# A minibinder against a bacterial OB-fold domain

The target was an OB-fold domain-containing protein from a Verrucomicrobiota bacterium. Its site combined an exposed strand edge with a neighbouring, partly helical surface.

Target sequence: MKAASFAISVALWLLSPALSQAQQPVPVTEAGQHVGQDVLVHGTVENVQLQQDGNLRISFTETNQPDGFSALIVKGTGLDADPRLTFLPKHEMQLQGKVEMDGGRPEIKVTSRDQIVKPPEWQK

Starting binder, 85 residues: DFEMKEEKKKEIEEFLVLGDFENLLDQYNRLSAMGFDVNSIEISPLGDNKLLEVSVDLNDDGEYEKIKFLAKVTEKGKIKVIKRL

This is the structural model for those sequences.
Amino acid sequence: MKAASFAISVALWLLSPALSQAQQPVPVTEAGQHVGQDVLVHGTVENVQLQQDGNLRISFTETNQPDGFSALIVKGTGLDADPRLTFLPKHEMQLQGKVEMDGGRPEIKVTSRDQIVKPPEWQK
Amino acid sequence: DFEMKEEKKKEIEEFLVLGDFENLLDQYNRLSAMGFDVNSIEISPLGDNKLLEVSVDLNDDGEYEKIKFLAKVTEKGKIKVIKRL
Repeated sequence: MKAASFAISVALWLLSPALSQAQQPVPVTEAGQHVGQDVLVHGTVENVQLQQDGNLRISFTETNQPDGFSALIVKGTGLDADPRLTFLPKHEMQLQGKVEMDGGRPEIKVTSRDQIVKPPEWQK
Repeated sequence: DFEMKEEKKKEIEEFLVLGDFENLLDQYNRLSAMGFDVNSIEISPLGDNKLLEVSVDLNDDGEYEKIKFLAKVTEKGKIKVIKRL
């Protein structure tokens, strides 16, 4: 009759890992091409802004326009109180995360220190 | 109306110069505790050699105004405000 061939192991291919082991950094100017993807991005920090909602927004020199890529440090993570963020301007950084669109602006939400892969050498 | 805002700007400057701030959140919390209605605080480079521009966006009676300060990063990574720009 029917339906016997419908034994789908959907879980098998839903568990396929992303191939991110030897990931090359993507410049922040190209981050918008990777919406929905977990990528390693790099750029030069232009400014750090504490917004009224308590989040910290990191803007990059290469994308310093209203719809340019930015990193959003979520409030209450401990990173939002990290004094090393004071040294970020004028330094290159790398961060890992899923690129999302927020109001036409590509962003990566930073919720863990592990997402900051190559922090600036601000302590020295 | 801008003349009354000048006195407020001097008050903010005098308050900010008195203390070293751990980070932007610390600065926001202290300004808020003093009764300032802070919309945002932004740090950006000003020249080289650890000099920063600190931009404080304040809501004063329904009008937002940005007040900019020369600041530096101390050896301990704190924000030290030097003067208003």

Every structure and outcome here was computed, and none was tested at the bench.

Initially, binder strand 1 paired with the target's strand, with Asn39, Ile41 and Ile43 making backbone hydrogen bonds to target Gln52, Leu50 and Val48, respectively. Helix 2 lay against the same strand, while strands 3 and 4 reached target Phe87 and Thr86. All mutations below are in the binder, and each variant was built on and compared with the best design so far, the incumbent.

## Helix 2 and the binder's sheet

According to the structural model, Leu24Phe + Asn49Arg greatly decreased binding. Leu24, in helix 2, had nestled against target Val48, Gln49, Leu50 and Leu56, whereas Asn49 in strand 2 had no lasting contact. The variant could not be placed reliably, perhaps because a rigid ring fitted this mostly aliphatic patch less well than leucine.

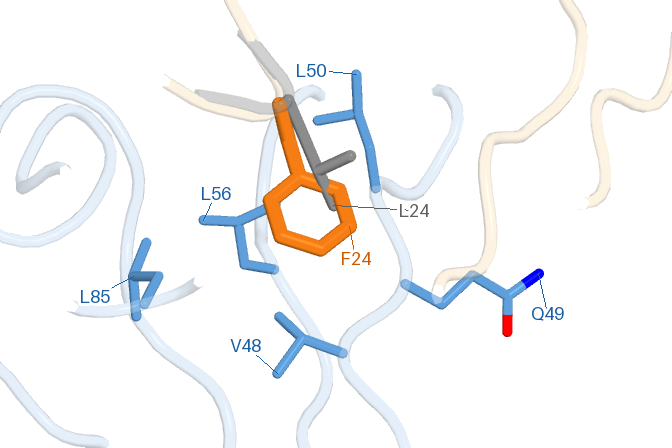
Leu24Phe beside target Val48, Leu50 and Leu56, with the old side chain gray, the new one orange and target residues blue. Only one of the repeated predictions is pictured each time, with dashes for its possible hydrogen bonds; the description keeps to bonds found in a majority of the models.

Predicted binding after Val73Met + Gly77Ile deteriorated sharply. Val73 in strand 3 had rested on target Phe87, and Gly77 in strand 4 had grazed target Pro83, Thr86 and Phe87. With no dependable model of the complex, I could not tell which side chain was at fault.

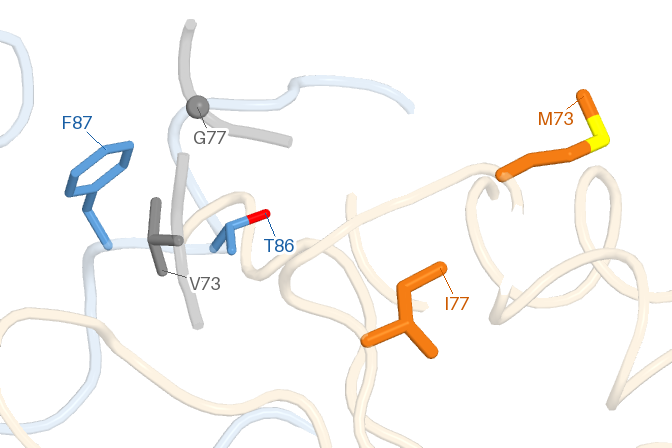
Val73Met + Gly77Ile near target Thr86 and Phe87, overlaid on the earlier pose.

Tyr28Arg + Lys78Phe raised predicted binding and became the incumbent. Arg28 in helix 2 lay on target Leu50 as tyrosine had, plausibly using its aliphatic stem, while position 78 in strand 4 had no persistent contact before or after. Packing shifted elsewhere, appearing at target Glu46, Gln52 and Leu88 and lapsing from binder Ser40 and Ile43. These contacts offered no clear explanation.

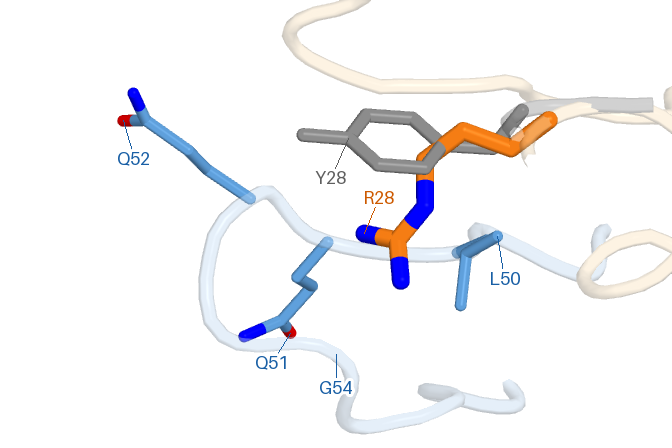
Tyr28Arg with target Leu50, Gln51 and Gln52.

## Strand 1 and the surrounding loops

The Glu42Arg + Ser44Ala + Asp48Glu variant was predicted to engage the target more strongly than the incumbent, and replaced it. In strand 1, Arg42 still covered target Asn47 and Gln49, and Ala44 remained marginal. Loop residue Glu48 formed a salt bridge with target Lys90 that the shorter aspartate had not, and the backbone of binder Gly47 hydrogen-bonded to the same lysine. The extra reach may have helped, though it was not tested alone.

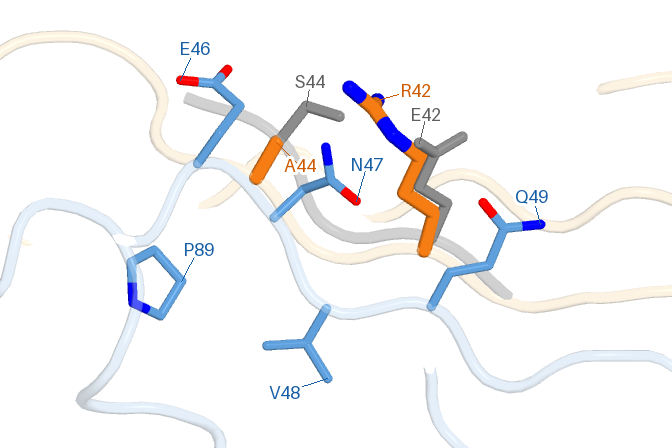
Glu42Arg + Ser44Ala opposite target Glu46, Asn47 and Gln49.

The model indicated that Glu22Trp + Asn23Trp + Leu24Asn + Pro45Ser severely weakened the interface. Glu22 had been peripheral, but Asn23, in the same loop, had hydrogen-bonded to the backbone of target Ala81, and Pro45 in strand 1 had leaned on target Pro89 and Lys90. No credible binding mode remained. Putting a polar amide in Leu24's hydrophobic seat was one likely cost.

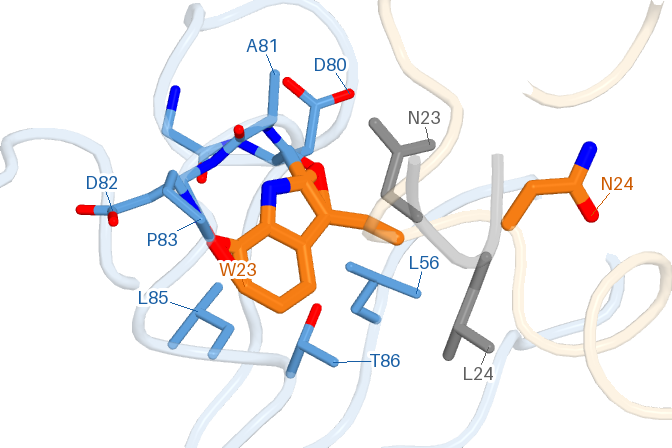
Asn23Trp + Leu24Asn near target Leu56, Ala81 and Pro83.

In the structural model, Glu22Met + Leu24Val + Leu25Phe + Arg28Ala decreased binding drastically, leaving the binder's position uncertain. Glu22 and Leu25 had only skimmed the target. Shortening residues 24 and 28, however, probably stripped away much of helix 2's cover over target Leu50.

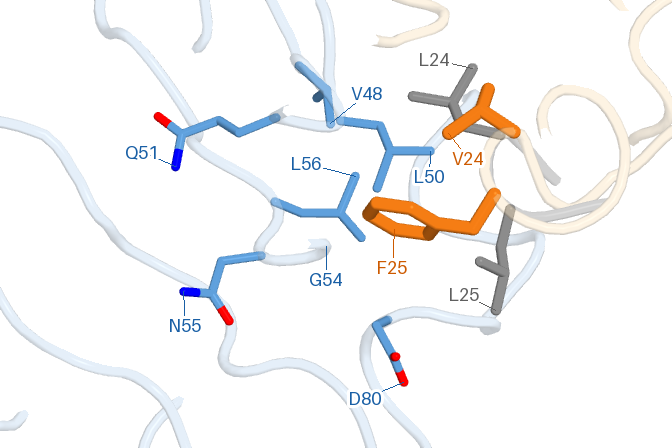
Leu24Val + Leu25Phe by target Val48, Leu50 and Leu56, superposed on the earlier pose.

After Leu25Glu + Ser40Thr, computed binding deteriorated greatly, and no trustworthy complex emerged. Leu25 had sat near target Leu50 and Asp80, an unpromising place for a negative charge. Threonine also added a methyl group where Ser40 in strand 1 met target Gln49, so either mutation could have been responsible.

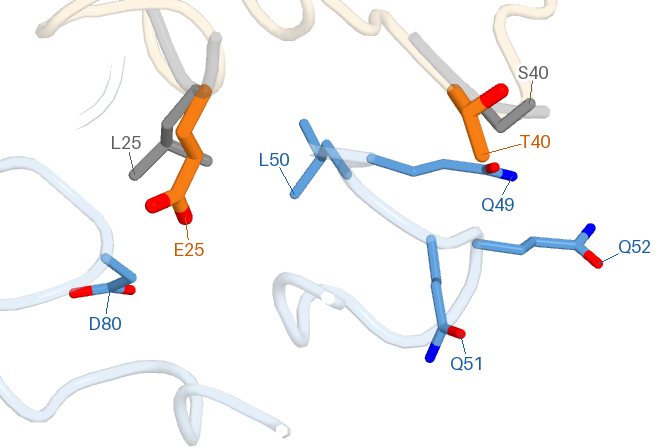
Leu25Glu + Ser40Thr near target Gln49, Leu50 and Asp80, set on the earlier pose.

Here Asn39Gln + Arg42Lys raised modelled binding, and both were carried forward. Gln39 retained the backbone bond and packing with target Gln52, and Lys42 lay across target Asn47 and Gln49 as arginine had. New hydrogen bonds joined binder Ser40 to target Gln49 and binder Tyr64 to target Gln52, suggesting a better fit along this amide-rich face.

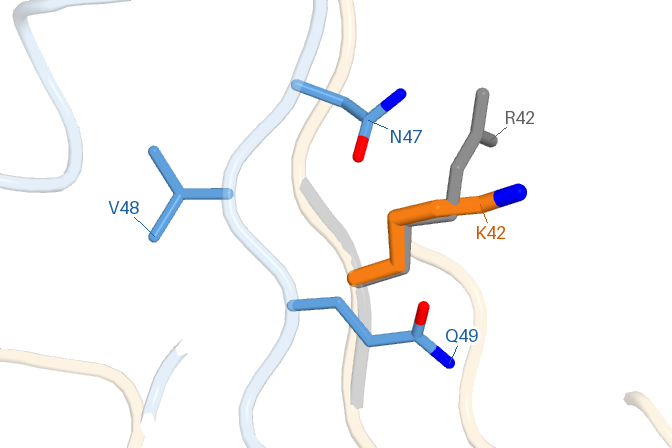
Arg42Lys across from target Asn47, Val48 and Gln49.

The Asn23Ser + Lys76Ser variant was predicted to engage the target far less strongly than the incumbent, with no well-defined pose. Serine might have been too short to reproduce Asn23's bond to the backbone of target Ala81. Loop residue Lys76 had only brushed target Pro83 and Arg84, but its share of the loss could not be separated.

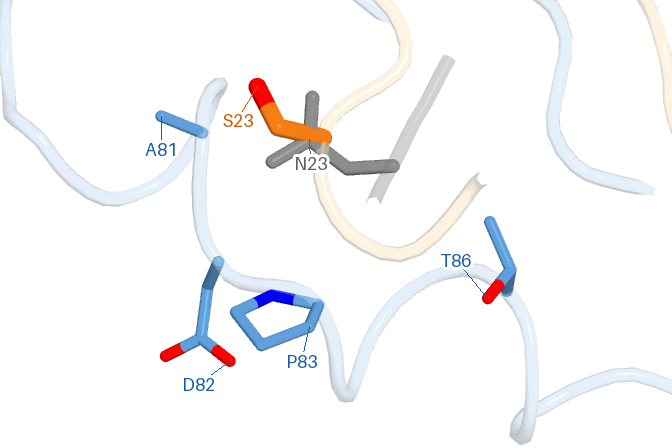
Asn23Ser near target Ala81, Asp82 and Pro83, overlaid on the earlier pose.

By the model's account, Asn23Ser + Arg28Phe + Gln39Asn + Lys76Ser greatly weakened the interface. This repeated the previous pair while altering the side chains on target Leu50 and Gln52. Placement was again unreliable, so neither addition rescued the pair, and little could be learned about them individually.

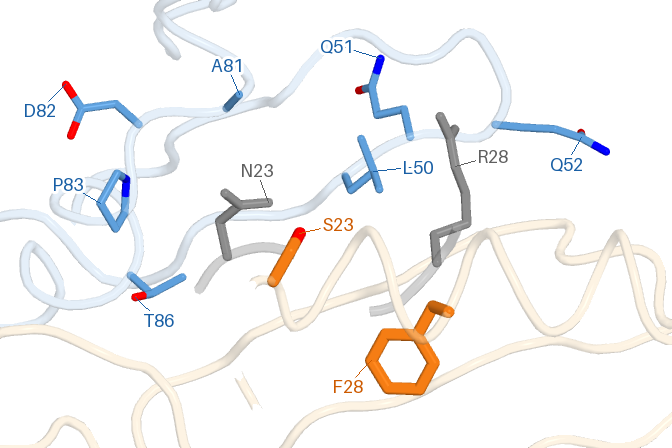
Asn23Ser + Arg28Phe with target Leu50, Gln52 and Ala81, superposed on the earlier pose.

## The strand pairing and its flanks

According to the model, Gln39Arg + Ile41Glu + Ile43Leu + Lys50Arg decreased binding steeply. The strand 1 mutations fell on the residues pairing with the target's backbone, while Lys50 in strand 2 had been at the fringe of target Thr86 and Pro89. No convincing complex formed. Isoleucine favors strands, and losing it here, with a charge introduced opposite target Leu50, may have unsettled the pairing.

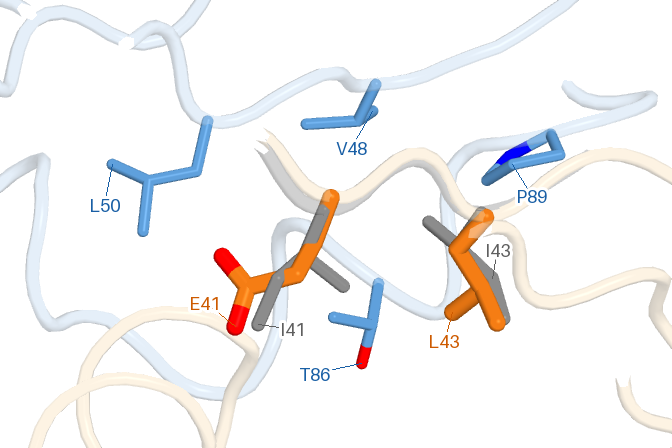
Ile41Glu + Ile43Leu against target Val48, Leu50 and Thr86, set on the earlier pose.

Predicted binding after Gln39Ser + Gly47Gln deteriorated substantially. Ser39 kept its contacts with target Gln52, Gln47 kept the loop's backbone bond to target Lys90, and binder Ile43 gained packing on target Pro89. Yet binder Tyr64 lost its bond to target Gln52, and Ser40 its packing on target Gln49. These changes seemed modest for so large a drop; replacing glycine might also have strained the loop.

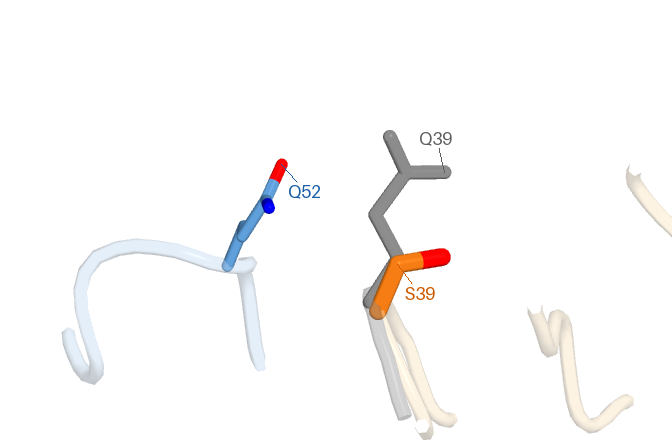
Gln39Ser beside target Gln52.

Glu22Asn + Arg28Gln + Phe78Leu lowered computed binding considerably. Asn22 remained peripheral and Gln28 still lay on target Leu50, but Leu78 lacked the contact with target Pro83 that Phe78 had by then acquired. Binder Leu24 and Ile43 also slipped off target Val48, and Gln39 stopped packing on target Gln52. I read this as a general loosening of the interface.

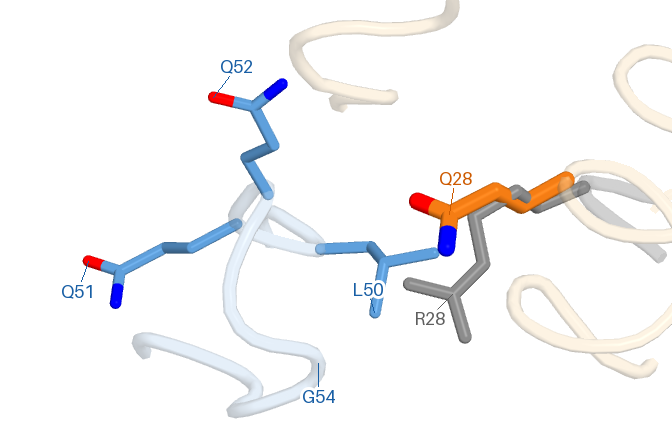
Arg28Gln with target Leu50, Gln51 and Gln52.

## Around strands 1, 3 and 4

The Asp1Ser + Lys76Ser variant was expected to engage the target much less strongly than the incumbent. N-terminal Asp1 had no regular contact and Lys76 only a glancing one, so the contacts did not explain why the pose became uncertain. The result also cautioned against blaming Asn23Ser for the earlier losses that included Lys76Ser.

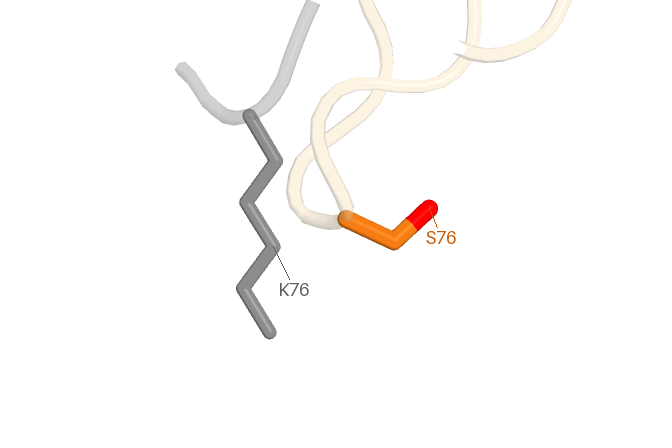
Lys76Ser overlaid on the earlier pose, with no target residue near enough to draw.

The model had Ser40Lys + Val73Ala weakening the interface severely, with no reliable placement. Lysine removed the small hydroxyl side chain that had hydrogen-bonded to target Gln49, and alanine trimmed the branch resting on target Thr86 and Phe87. Either could have cost a close fit.

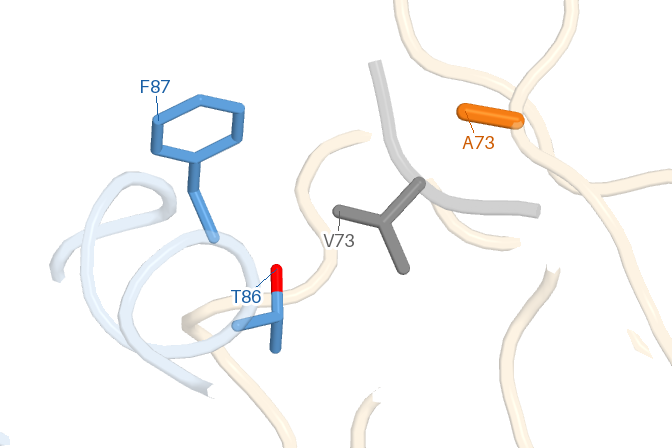
Val73Ala by target Thr86 and Phe87, superposed on the earlier pose.

According to the prediction, Glu22Ile + Ile41Tyr + Lys50Gln + Glu75Asp greatly decreased binding and left the complex ill-defined. Glu22, Lys50 and loop residue Glu75 had hardly reached the target. That made Ile41 the natural suspect, since a bulky ring there might have disturbed its backbone bond to target Leu50.

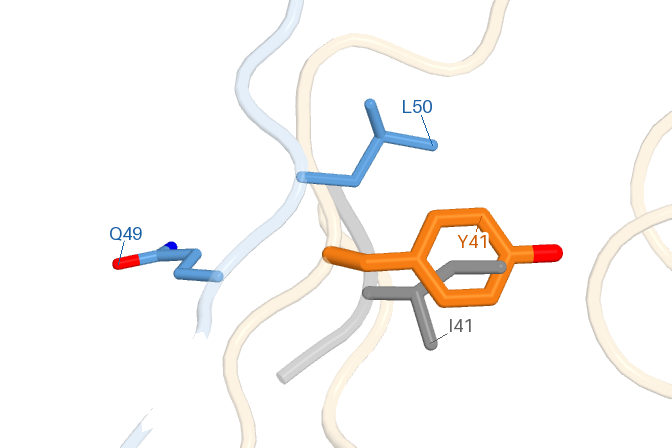
Ile41Tyr opposite target Gln49 and Leu50, set on the earlier pose.

Modelled binding after Glu22Asp + Ser40Arg + Ile41Ala deteriorated sharply, again without a believable pose. Glu22 had merely grazed target Pro83. Arginine replaced the hydroxyl bonding to target Gln49, and alanine, a poorer strand former than isoleucine, may have undermined the pairing with target Leu50.

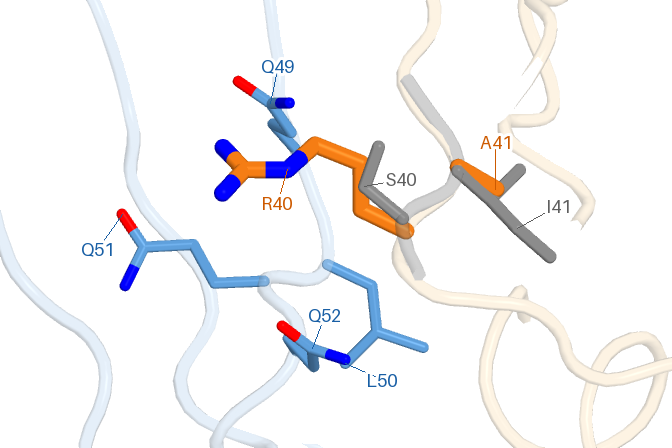
Ser40Arg + Ile41Ala along target Gln49, Leu50 and Gln51, overlaid on the earlier pose.

Phe15Ile + Gly19Asn + Lys76Ser + Gly77Trp raised predicted binding and gave a new incumbent. Position 15 in helix 1 and position 19 in the following loop stayed clear of the target, as Ser76 now did. Gly77 had by then offered a backbone bond to target Thr86; Trp77 instead spread across target Pro83, Arg84, Phe87, Trp122 and Lys124. Binder Lys50 gained bonds to the backbone of target Phe87 and Pro89, although Tyr64 lost its bond.

A broad indole suits such a surface of rings and long aliphatic stems, making Trp77 the likeliest contributor, though it was never isolated. Lys76Ser was evidently tolerable in this company.

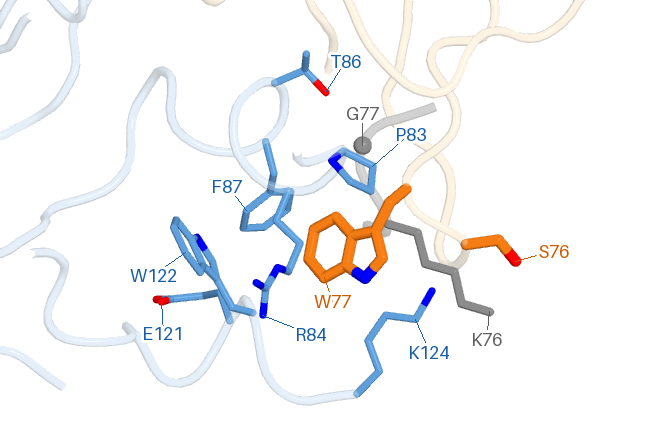
Lys76Ser + Gly77Trp with target Pro83, Arg84, Phe87, Trp122 and Lys124.

The Arg28Met + Gln39Asn + Lys42Glu variant was predicted to engage the target far less strongly than the incumbent. Met28 still covered target Leu50 but could not supply the bond Arg28 was now making to the backbone of target Gln51. Asn39 stayed paired with target Gln52 without packing on it. Glu42 gained a hydrogen bond to target Asn47, but binder Ser40 lost its bond to target Gln49 and Trp77 came away from target Trp122. The scattered losses apparently outweighed the gains.

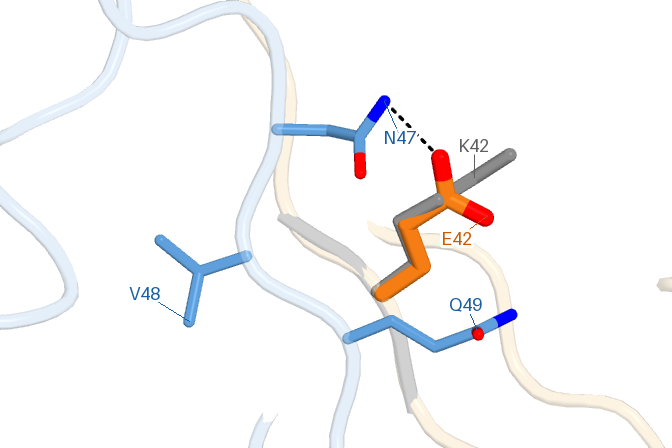
Lys42Glu across from target Asn47, Val48 and Gln49.

## The interface as a whole

The best design was the Phe15Ile + Gly19Asn + Lys76Ser + Gly77Trp variant, which inherited Tyr28Arg + Asn39Gln + Glu42Lys + Ser44Ala + Asp48Glu + Lys78Phe. Its predicted binding was far better than the starting binder's, and its interface was modelled with confidence.

Final binder: DFEMKEEKKKEIEEILVLNDFENLLDQRNRLSAMGFDVQSIKIAPLGENKLLEVSVDLNDDGEYEKIKFLAKVTESWFIKVIKRL

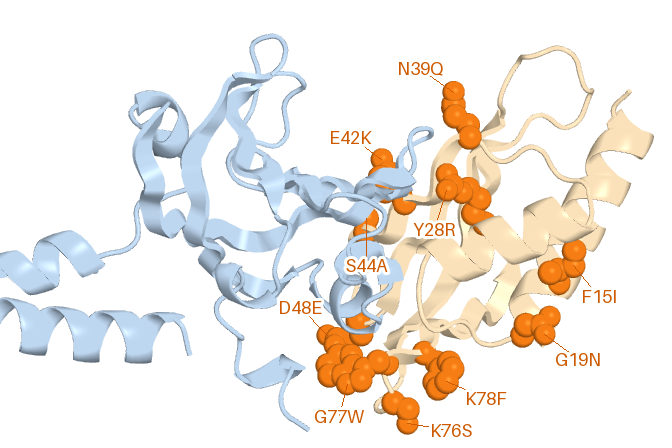
The final complex, with the target pale blue, the binder pale orange and side chains that differ from the start as orange spheres.

The predictions favored a binder strand paired with target Val48, Leu50 and Gln52, carrying isoleucine at 41 and 43, a small serine at 40, and longer polar side chains, Gln39 and Lys42, over the target's amides. Beside it, they favored Leu24 on the aliphatic patch and Arg28, whose stem covered target Leu50 while it bonded to the target backbone.

On the helical side, they favored Asn23 at target Ala81, compact hydrophobic Val73 and Ile79 around target Thr86, and a large aromatic at 77 reaching target Phe87 and Trp122. Binder Pro45, Gly47 and Lys50 held the region around target Pro89 and Lys90; Glu48's salt bridge was not a steady feature of the final model.

Because mutations always came in groups, the warnings are tentative. The predictions disfavored variants that replaced Leu24, Ile41 or Val73, enlarged Ser40, or gave up Asn23 or Arg28.